Mutations in a minibinder designed against 2-amino-4-hydroxy-6-hydroxymethyldihydropteridine pyrophosphokinase

The starting design was an 87-residue helical minibinder that laid its third helix along a loop of the target, 2-amino-4-hydroxy-6-hydroxymethyldihydropteridine pyrophosphokinase from Oceanispirochaeta. Nothing was measured experimentally; all structures and binding effects were computational predictions.

Target sequence: MNSYLGVGSNLDPKKNIKLALKELINQGFSIQKVSTHYRTEPLKHKENPSYINGIWCLNEYSGSRSSLKDILKNIETKCGRIRTDDPYSSRTLDLDIILHRDYISPDILTREFIFVPLLEIAPNLKLPGLGKLNACAAPSDRQRMQPLSDFTNELRRMIHE

Starting binder sequence: GSVPELGEQLFEVSRAVKEADSEAELERLAEAVKRFIPLFARLARDGSASPSERRGFAALLRRAQLLLGITRSNERSARRDREERAQ

Modelled complex:
């Protein structure tokens, strides 16, 4: 069964997302698909930097959710440490588990920057006990998410070697 | 109250479900969601809400129930994992 990761960054996001993908591959993970990545504007505090968000589909990983979470936290720290020594620097990179084994992120039903790209790469996704995601998730407002086609293609080339 | 007020209340309960981190809090939120079921039934019966308003409220109620199911299932799995590590 495939696992799905939510990816986000608002500090040097193209560079940090590429570093994270490269590190995950170097640790032996097989990345099956990369969604379109989007520039997304903050809904609150418009003075904050915009995010880049996307979804990565991992081929089957047999470890526990806590094991995967520890790996992702390590990558987040490594990328953040490389970019800044400021202890007040917020997250330069967010890697979240969206789906893994029996875990389902509650954000999957409610966050457009999660369910829109997820449905792109898994349009027939069925959630245990919930049915098809596309029947459960709210309609997206595509005008608030700007696709980054060149960056998306760059990431897709990285997973094909 | 009014349909918009009930919808807003149900939306806030759904937000609280997503942020809940204990079985006790999830149980309180499950009870809160249950209180909306008879309110929805009354709105549907007595015609005080438009068809569009009834569909919107039903969608919010279903979403709250789905979020409760997800969050409770995730909490049980996390507890099981902690117990297995302690073995």
């Amino acid at each position: 069964m495939n696992s799905y990761l939510g990816v986000g960054s608002n500090l040097d996001p193209k560079k940090n997302i590429k570093l994270a993908l490269k590190e995950l591959i170097n640790q032996g993970f097989s990345i099956q698909k990369v969604s379109t990545h989007y520039r997304t504007e903050p809904l609150k505090h418009k003075e904050n930097p915009s995010y880049i968000n996307g979804i990565w589909c991992l081929n089957e990983y047999s470890g526990s959710r806590s094991s995967l979470k520890d790996i992702l936290k390590n990558i987040e720290t490594k990328c953040g440490r490389i970019r800044t020594d400021d202890p007040y620097s917020s997250r330069t990179l967010d890697l979240d588990i969206i789906l893994h084994r029996d875990y389902i992120s509650p954000d999957i039903l409610t966050r457009e920057f999660i369910f829109v790209p997820l449905l792109e790469i898994a349009p027939n996704l069925k959630l245990p006990g919930l049915g098809k995601l596309n029947a459960c998730a709210a309609p997206s407002d595509r005008q608030r998410m700007q696709p980054l086609s060149d960056f998306t293609n760059e990431l897709r080339r990285m997973i094909h070697e | 109250g009014s349909v918009p007020e009930l919808g807003e209340q149900l939306f806030e309960v759904s937000r609280a479900v997503k942020e809940a981190d204990s079985e006790a809090e999830l149980e309180r939120l499950a009870e809160a969601v249950k209180r909306f079921i008879p309110l929805f039934a009354r709105l549907a019966r007595d015609g005080s809400a438009s068809p569009s308003e009834r569909r919107g409220f039903a969608a919010l109620l279903r979403r709250a129930q789905l979020l409760l199911g997800i969050t409770r299932s995730n909490e049980r799995s996390a507890r099981r994992d902690r117990e297995e590590r302690a073995q």

The binder's Leu66, Leu67 and Ile70 covered a largely nonpolar patch formed by target Ile104, Pro106, Leu109, Thr110, Leu130 and Cys136. Binder Asn74 hydrogen-bonded to the backbone of target Ile104, and binder Ser77 to target Asp102. From the first helix, Lys18 formed a salt bridge with target Asp107. Each round mutated the best binder so far, called the template.

Round 1 put asparagine in place of Leu67, valine in place of Ile70 and glutamine in place of Asn74. The predicted verdict was greatly reduced binding. The variant could not be placed reliably on the target. A polar residue and a smaller one probably covered target Pro106 and Leu109 poorly, while the longer amide may have missed the backbone hydrogen bond.

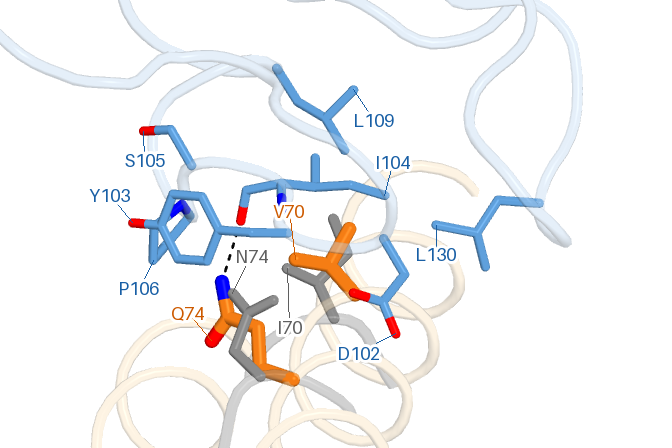
Valine for Ile70 and glutamine for Asn74 near target Tyr103, Ile104 and Pro106, with old side chains gray, new ones orange and target residues blue. These views use one predicted model apiece and draw its polar contacts as dashes; the discussion ignores those that don't recur across predictions.

Round 2 put glutamine in place of Lys18, valine in place of Leu66, asparagine in place of Thr71 and tyrosine in place of Arg80. Predicted binding moved sharply downward. No dependable pose emerged. Neutral glutamine could not retain the salt bridge to target Asp107, and valine offered less reach toward the nonpolar patch; either may have contributed.

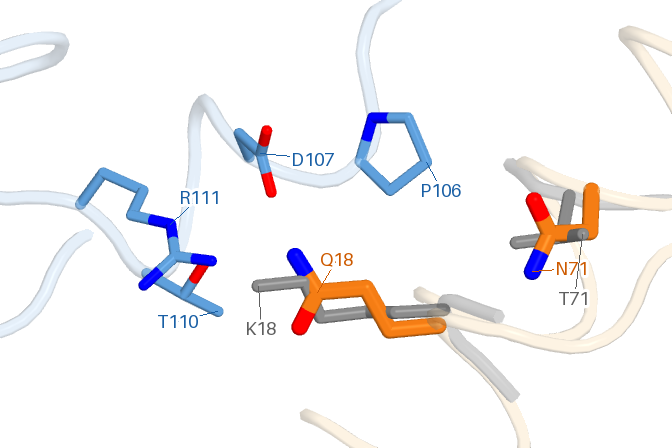
Glutamine for Lys18 and asparagine for Thr71, overlaid on the template's pose near target Pro106, Asp107 and Thr110.

Carrying phenylalanine in place of Leu67, arginine in place of Asn74 and valine in place of Arg80, the round 3 binder was impaired in predicted binding. Its placement was uncertain. Long, charged arginine may have fitted badly where asparagine had rested against target Tyr103.

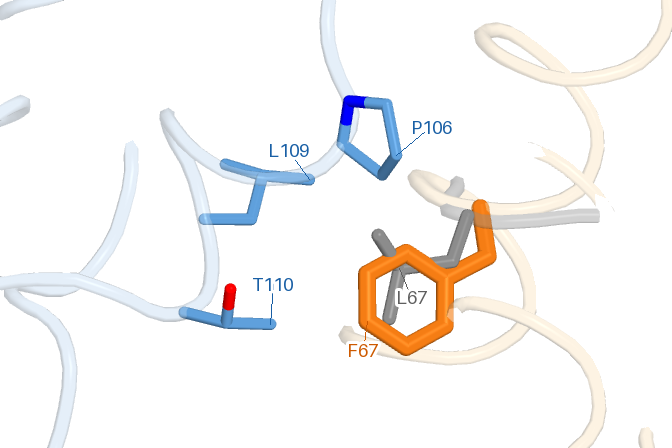
Phenylalanine for Leu67 near target Pro106, Leu109 and Thr110.

The round 4 variant, with lysine in place of Arg63, phenylalanine in place of Leu67 and proline in place of Asn74, seemed by prediction to bind far less strongly than the template. It found no settled orientation. Proline lacks the amide that had bonded to target Ile104 and may also have bent the binding helix.

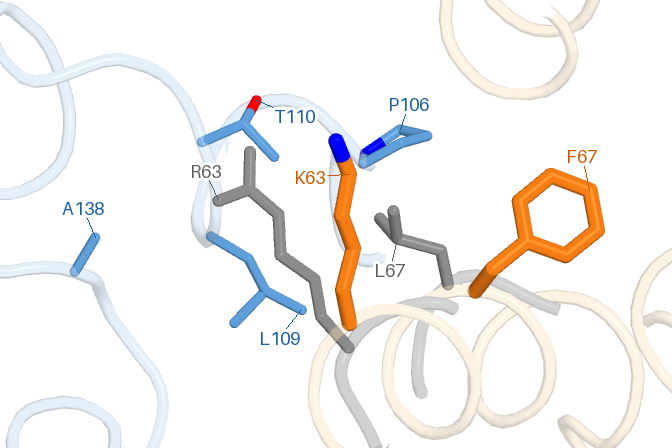
Lysine for Arg63 and phenylalanine for Leu67, overlaid on the template's pose near target Pro106, Leu109 and Thr110.

Round 5 put lysine in place of Ser14, phenylalanine in place of Leu67, threonine in place of Ile70 and asparagine in place of Ser77. The computed effect was strongly beneficial, and this became the template. The binder shifted. Where serine had made no lasting contact, Lys14 lay against target Pro106, paired with target Asp107 and hydrogen-bonded to target Thr110, a bond that binder Lys18 lost. The new Asn77 bonded to the backbone of target Asp102 and Tyr103, and binder Asp21 gained a salt bridge with target Arg65. Positions 67 and 70 covered less of the patch, so the polar gains probably outweighed lost packing, although no mutation was isolated.

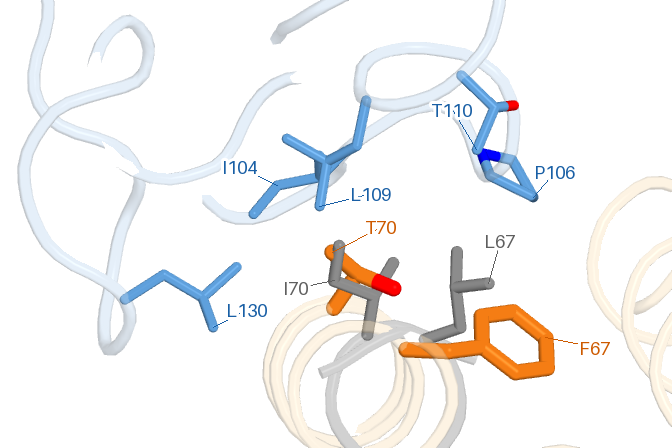
Threonine for Ile70 and phenylalanine for Leu67 near target Ile104, Pro106 and Leu130.

In round 6, glutamate in place of Leu66, tyrosine in place of Ser73 and aspartate in place of Glu84 left the modelled hold much looser. The complex was poorly defined. Likely costs included a charge facing target Leu109, a bulky ring where serine had bonded to the backbone of target Asp102, and a shorter reach for the salt bridge to target Arg101.

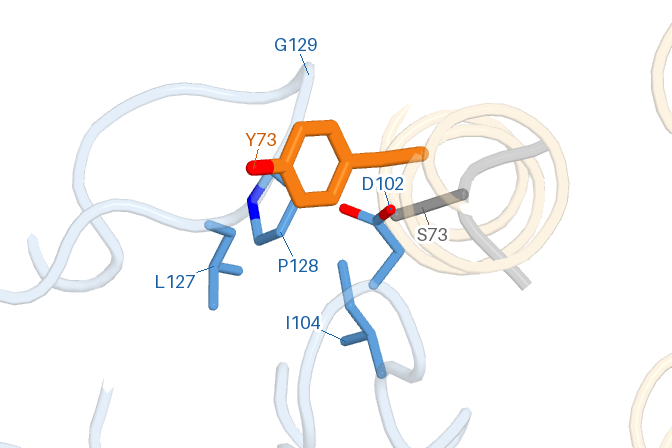
Tyrosine for Ser73, overlaid on the template's pose near target Asp102, Ile104 and Pro128.

Round 7 put glutamine in place of Arg15 and isoleucine in place of Thr70. The predicted verdict was improved binding, and both were carried forward. The restored isoleucine kept threonine's contacts with target Ile104 and Leu130 and added target Leu109. Binder position 15 stayed clear of the target, making better hydrophobic packing the likelier explanation.

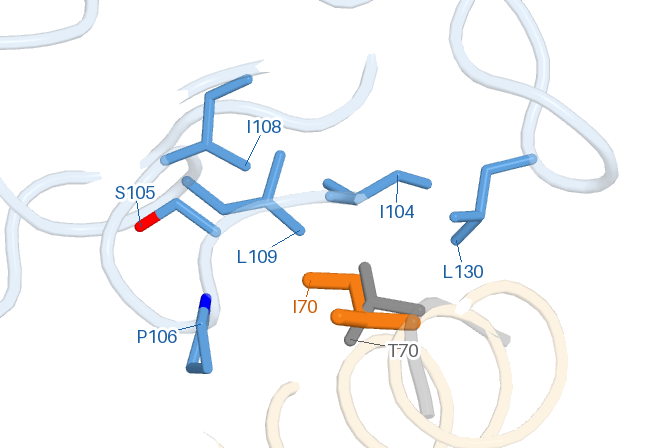
Isoleucine for Thr70 near target Ile104, Leu109 and Leu130.

Round 8 put glutamate in place of Pro4, valine in place of Lys14, glycine in place of Arg45 and arginine in place of Glu84. Computed binding fell steeply. Valine still touched target Pro106 but lost lysine's bonds to target Asp107 and Thr110. Binder Arg84 brought a like charge to target Arg101, presumably turning attraction into repulsion. The other two positions made no persistent contact.

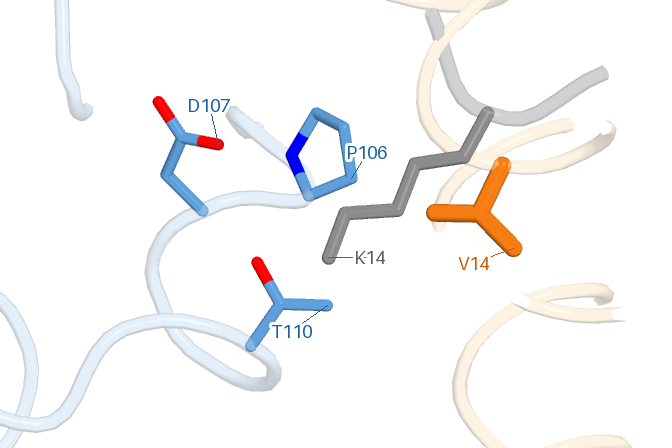
Valine for Lys14 near target Pro106, Asp107 and Thr110.

Carrying serine in place of Lys14, leucine in place of Phe67 and leucine in place of Glu83, the round 9 binder was severely impaired in predicted binding. It shifted, and its Leu67 regained the starting contacts with target Pro106, Leu109 and Thr110. However, Ser14 fell short of the target, and binder Asp21 parted from target Arg65. The recovered packing apparently could not replace those salt bridges. Position 83 remained outside the interface.

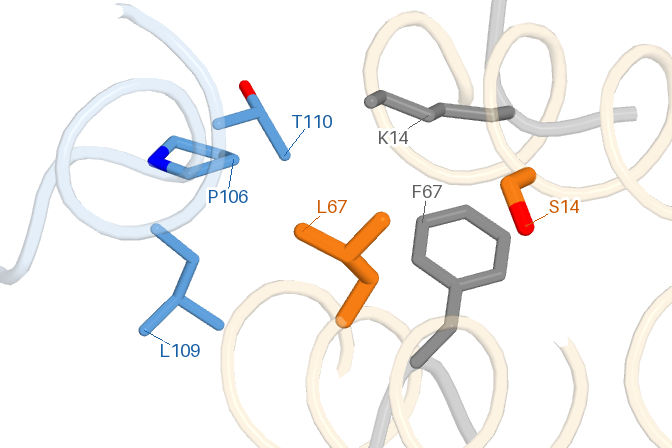
Serine for Lys14 and leucine for Phe67 near target Pro106, Leu109 and Thr110, with the template overlaid on the new pose.

The round 10 variant, with threonine in place of Ser22, alanine in place of Pro38 and leucine in place of Phe67, was predicted to bind more strongly and became the template. This time leucine returned with Lys14 intact. Like phenylalanine, it only grazed target Pro106, which binder Ile70 now reached. The other two positions had no stable contact, so the interface explained little of the gain. Removing proline may have steadied the second helix.

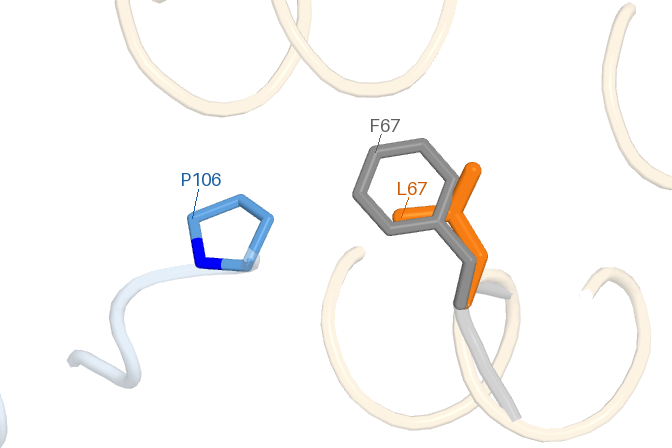
Leucine for Phe67 beside target Pro106.

Round 11 put valine in place of Ile70 and methionine in place of Asn74. The computed effect was strongly detrimental. No reliable arrangement was found. Valine probably filled less of the space among target Ile104, Pro106 and Leu109, and methionine could not reproduce asparagine's hydrogen bond to the target backbone.

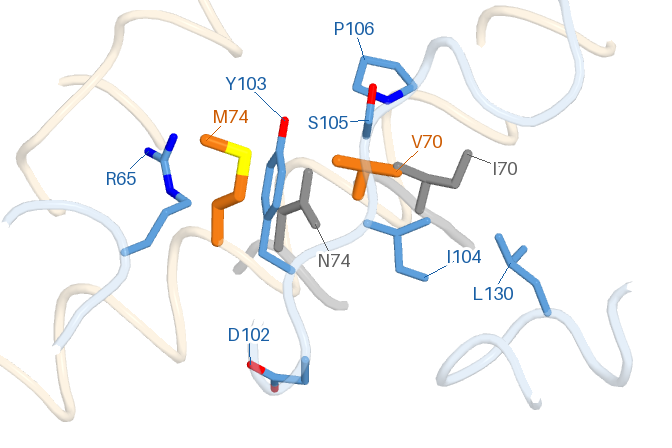
Valine for Ile70 and methionine for Asn74 near target Tyr103, Ile104 and Pro106.

In round 12, isoleucine in place of Lys18, isoleucine in place of Glu84 and lysine in place of Arg85 left the predicted hold far looser. Neither isoleucine engaged the target, so the salt bridges from these positions to target Asp107 and Arg101 vanished. Binder Asp81 also released that arginine. With position 85 out of contact throughout, lost charge pairing was the probable cause.

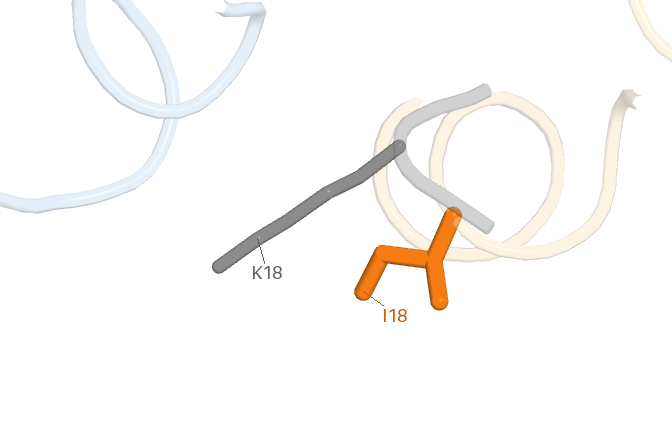
Isoleucine for Lys18, with the template overlaid on the new pose and no target residue near enough to draw.

Round 13 put methionine in place of Lys18, serine in place of Asp21, alanine in place of Arg76 and lysine in place of Glu84. The computed verdict was greatly reduced binding. The binder's position was unresolved. Its Arg76 had only brushed the target, but the other mutations removed partners for target Asp107, Arg65, Lys69 and Arg101, again suggesting that complementary charges mattered.

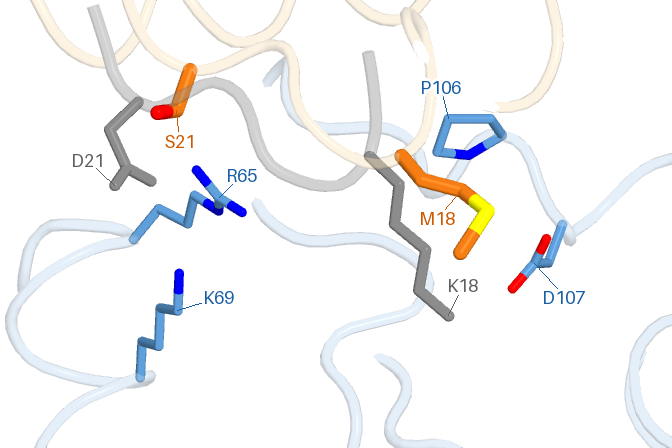
Methionine for Lys18 and serine for Asp21, overlaid on the template's pose near target Arg65, Lys69 and Asp107.

Round 14 put tryptophan in place of Lys18, serine in place of Asp81 and aspartate in place of Glu84. Predicted binding dropped sharply. No trustworthy complex resulted. Tryptophan offered no charge to target Asp107, and removing one acid while shortening the other probably weakened the pairing with target Arg101.

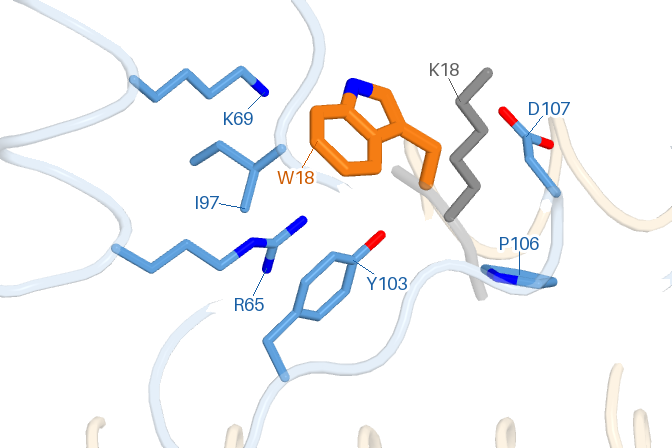
Tryptophan for Lys18 near target Arg65, Pro106 and Asp107.

Carrying alanine in place of Leu67, serine in place of Gly69 and serine in place of Asn77, the round 15 binder was heavily impaired in modelled binding. Its Ser77 still touched target Asp102 and Tyr103 but lost asparagine's bonds to their backbone, perhaps for lack of reach. The binder shifted, separating its Lys14 from target Asp107. Its Ala67 only skimmed target Leu109, and a new bond from Ser69 to the backbone of target Pro128 apparently did not compensate.

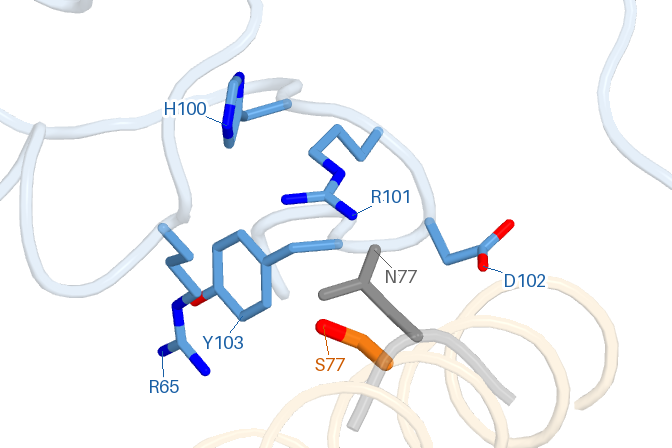
Serine for Asn77 near target Asp102 and Tyr103.

The round 16 variant had asparagine in place of Asp21, isoleucine in place of Leu66, arginine in place of Ile70 and aspartate in place of Glu84. It was expected to bind far less strongly than the template and could not be positioned with confidence. Arginine presumably suited the nonpolar patch poorly, while asparagine removed the charge that had paired with target Arg65 and Lys69.

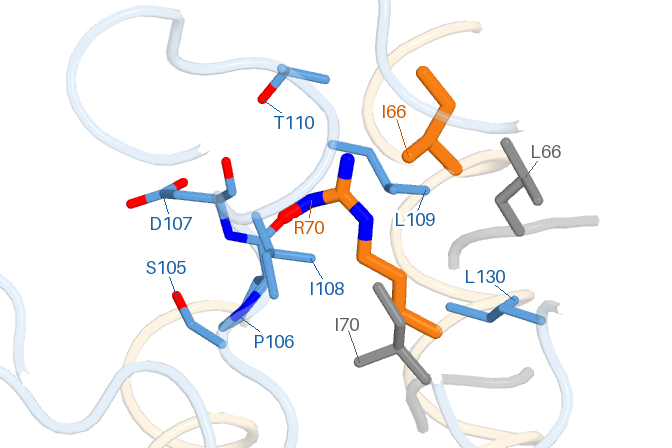
Arginine for Ile70 and isoleucine for Leu66 near target Pro106, Leu109 and Leu130.

Round 17 put tyrosine in place of Phe11 and tryptophan in place of Asn74. The predicted effect was strongly detrimental. Tyrosine hydrogen-bonded to target Arg111, which phenylalanine had scarcely reached. Tryptophan lay against target Arg65 and Tyr103 but lost the backbone bond to target Ile104, and binder Val17 and Ser73 lost packing contacts. The large ring may have kept the helix from seating closely.

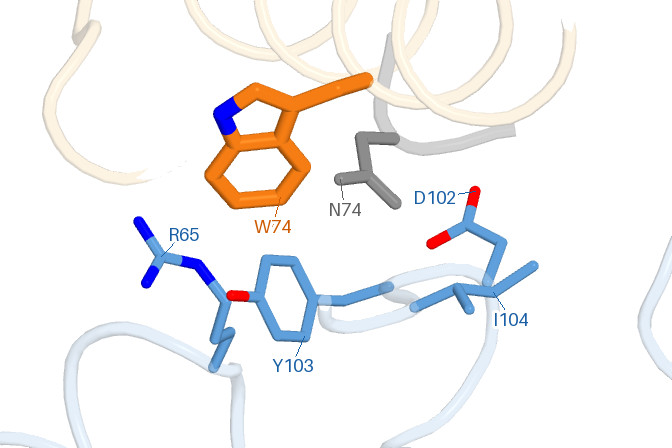
Tryptophan for Asn74 near target Arg65, Tyr103 and Ile104.

The best design overall came from round 10, with a confidently modelled interface and far better predicted binding than the start. It carried Lys14, Gln15, Thr22, Ala38 and Asn77, while Leu67 and Ile70 had returned to their original identities.

Final binder sequence: GSVPELGEQLFEVKQAVKEADTEAELERLAEAVKRFIALFARLARDGSASPSERRGFAALLRRAQLLLGITRSNERNARRDREERAQ

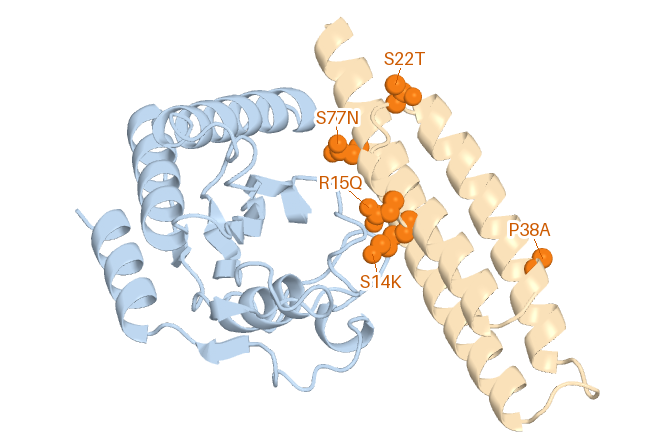
The final complex, with the target pale blue, the binder pale orange and side chains differing from the start as orange spheres.

The predictions favored an aliphatic center, with binder Leu66 and Ile70 covering target Ile104, Pro106, Leu109 and Cys136. Beside it, they favored compact polar side chains, binder Ser73, Asn74 and Asn77, hydrogen-bonding to the target backbone from Asp102 to Ile104. Matched charges completed the interface: binder Lys14 and Lys18 for target Asp107, binder Asp21 for target Arg65 and Lys69, and binder Asp81 and Glu84 for target Arg101. Because mutations always came in groups, individual preferences remained inferences. The predictions disfavored designs that put charge into the nonpolar center, replaced Asn74, added bulk along the target backbone, or removed, shortened or reversed the paired charges.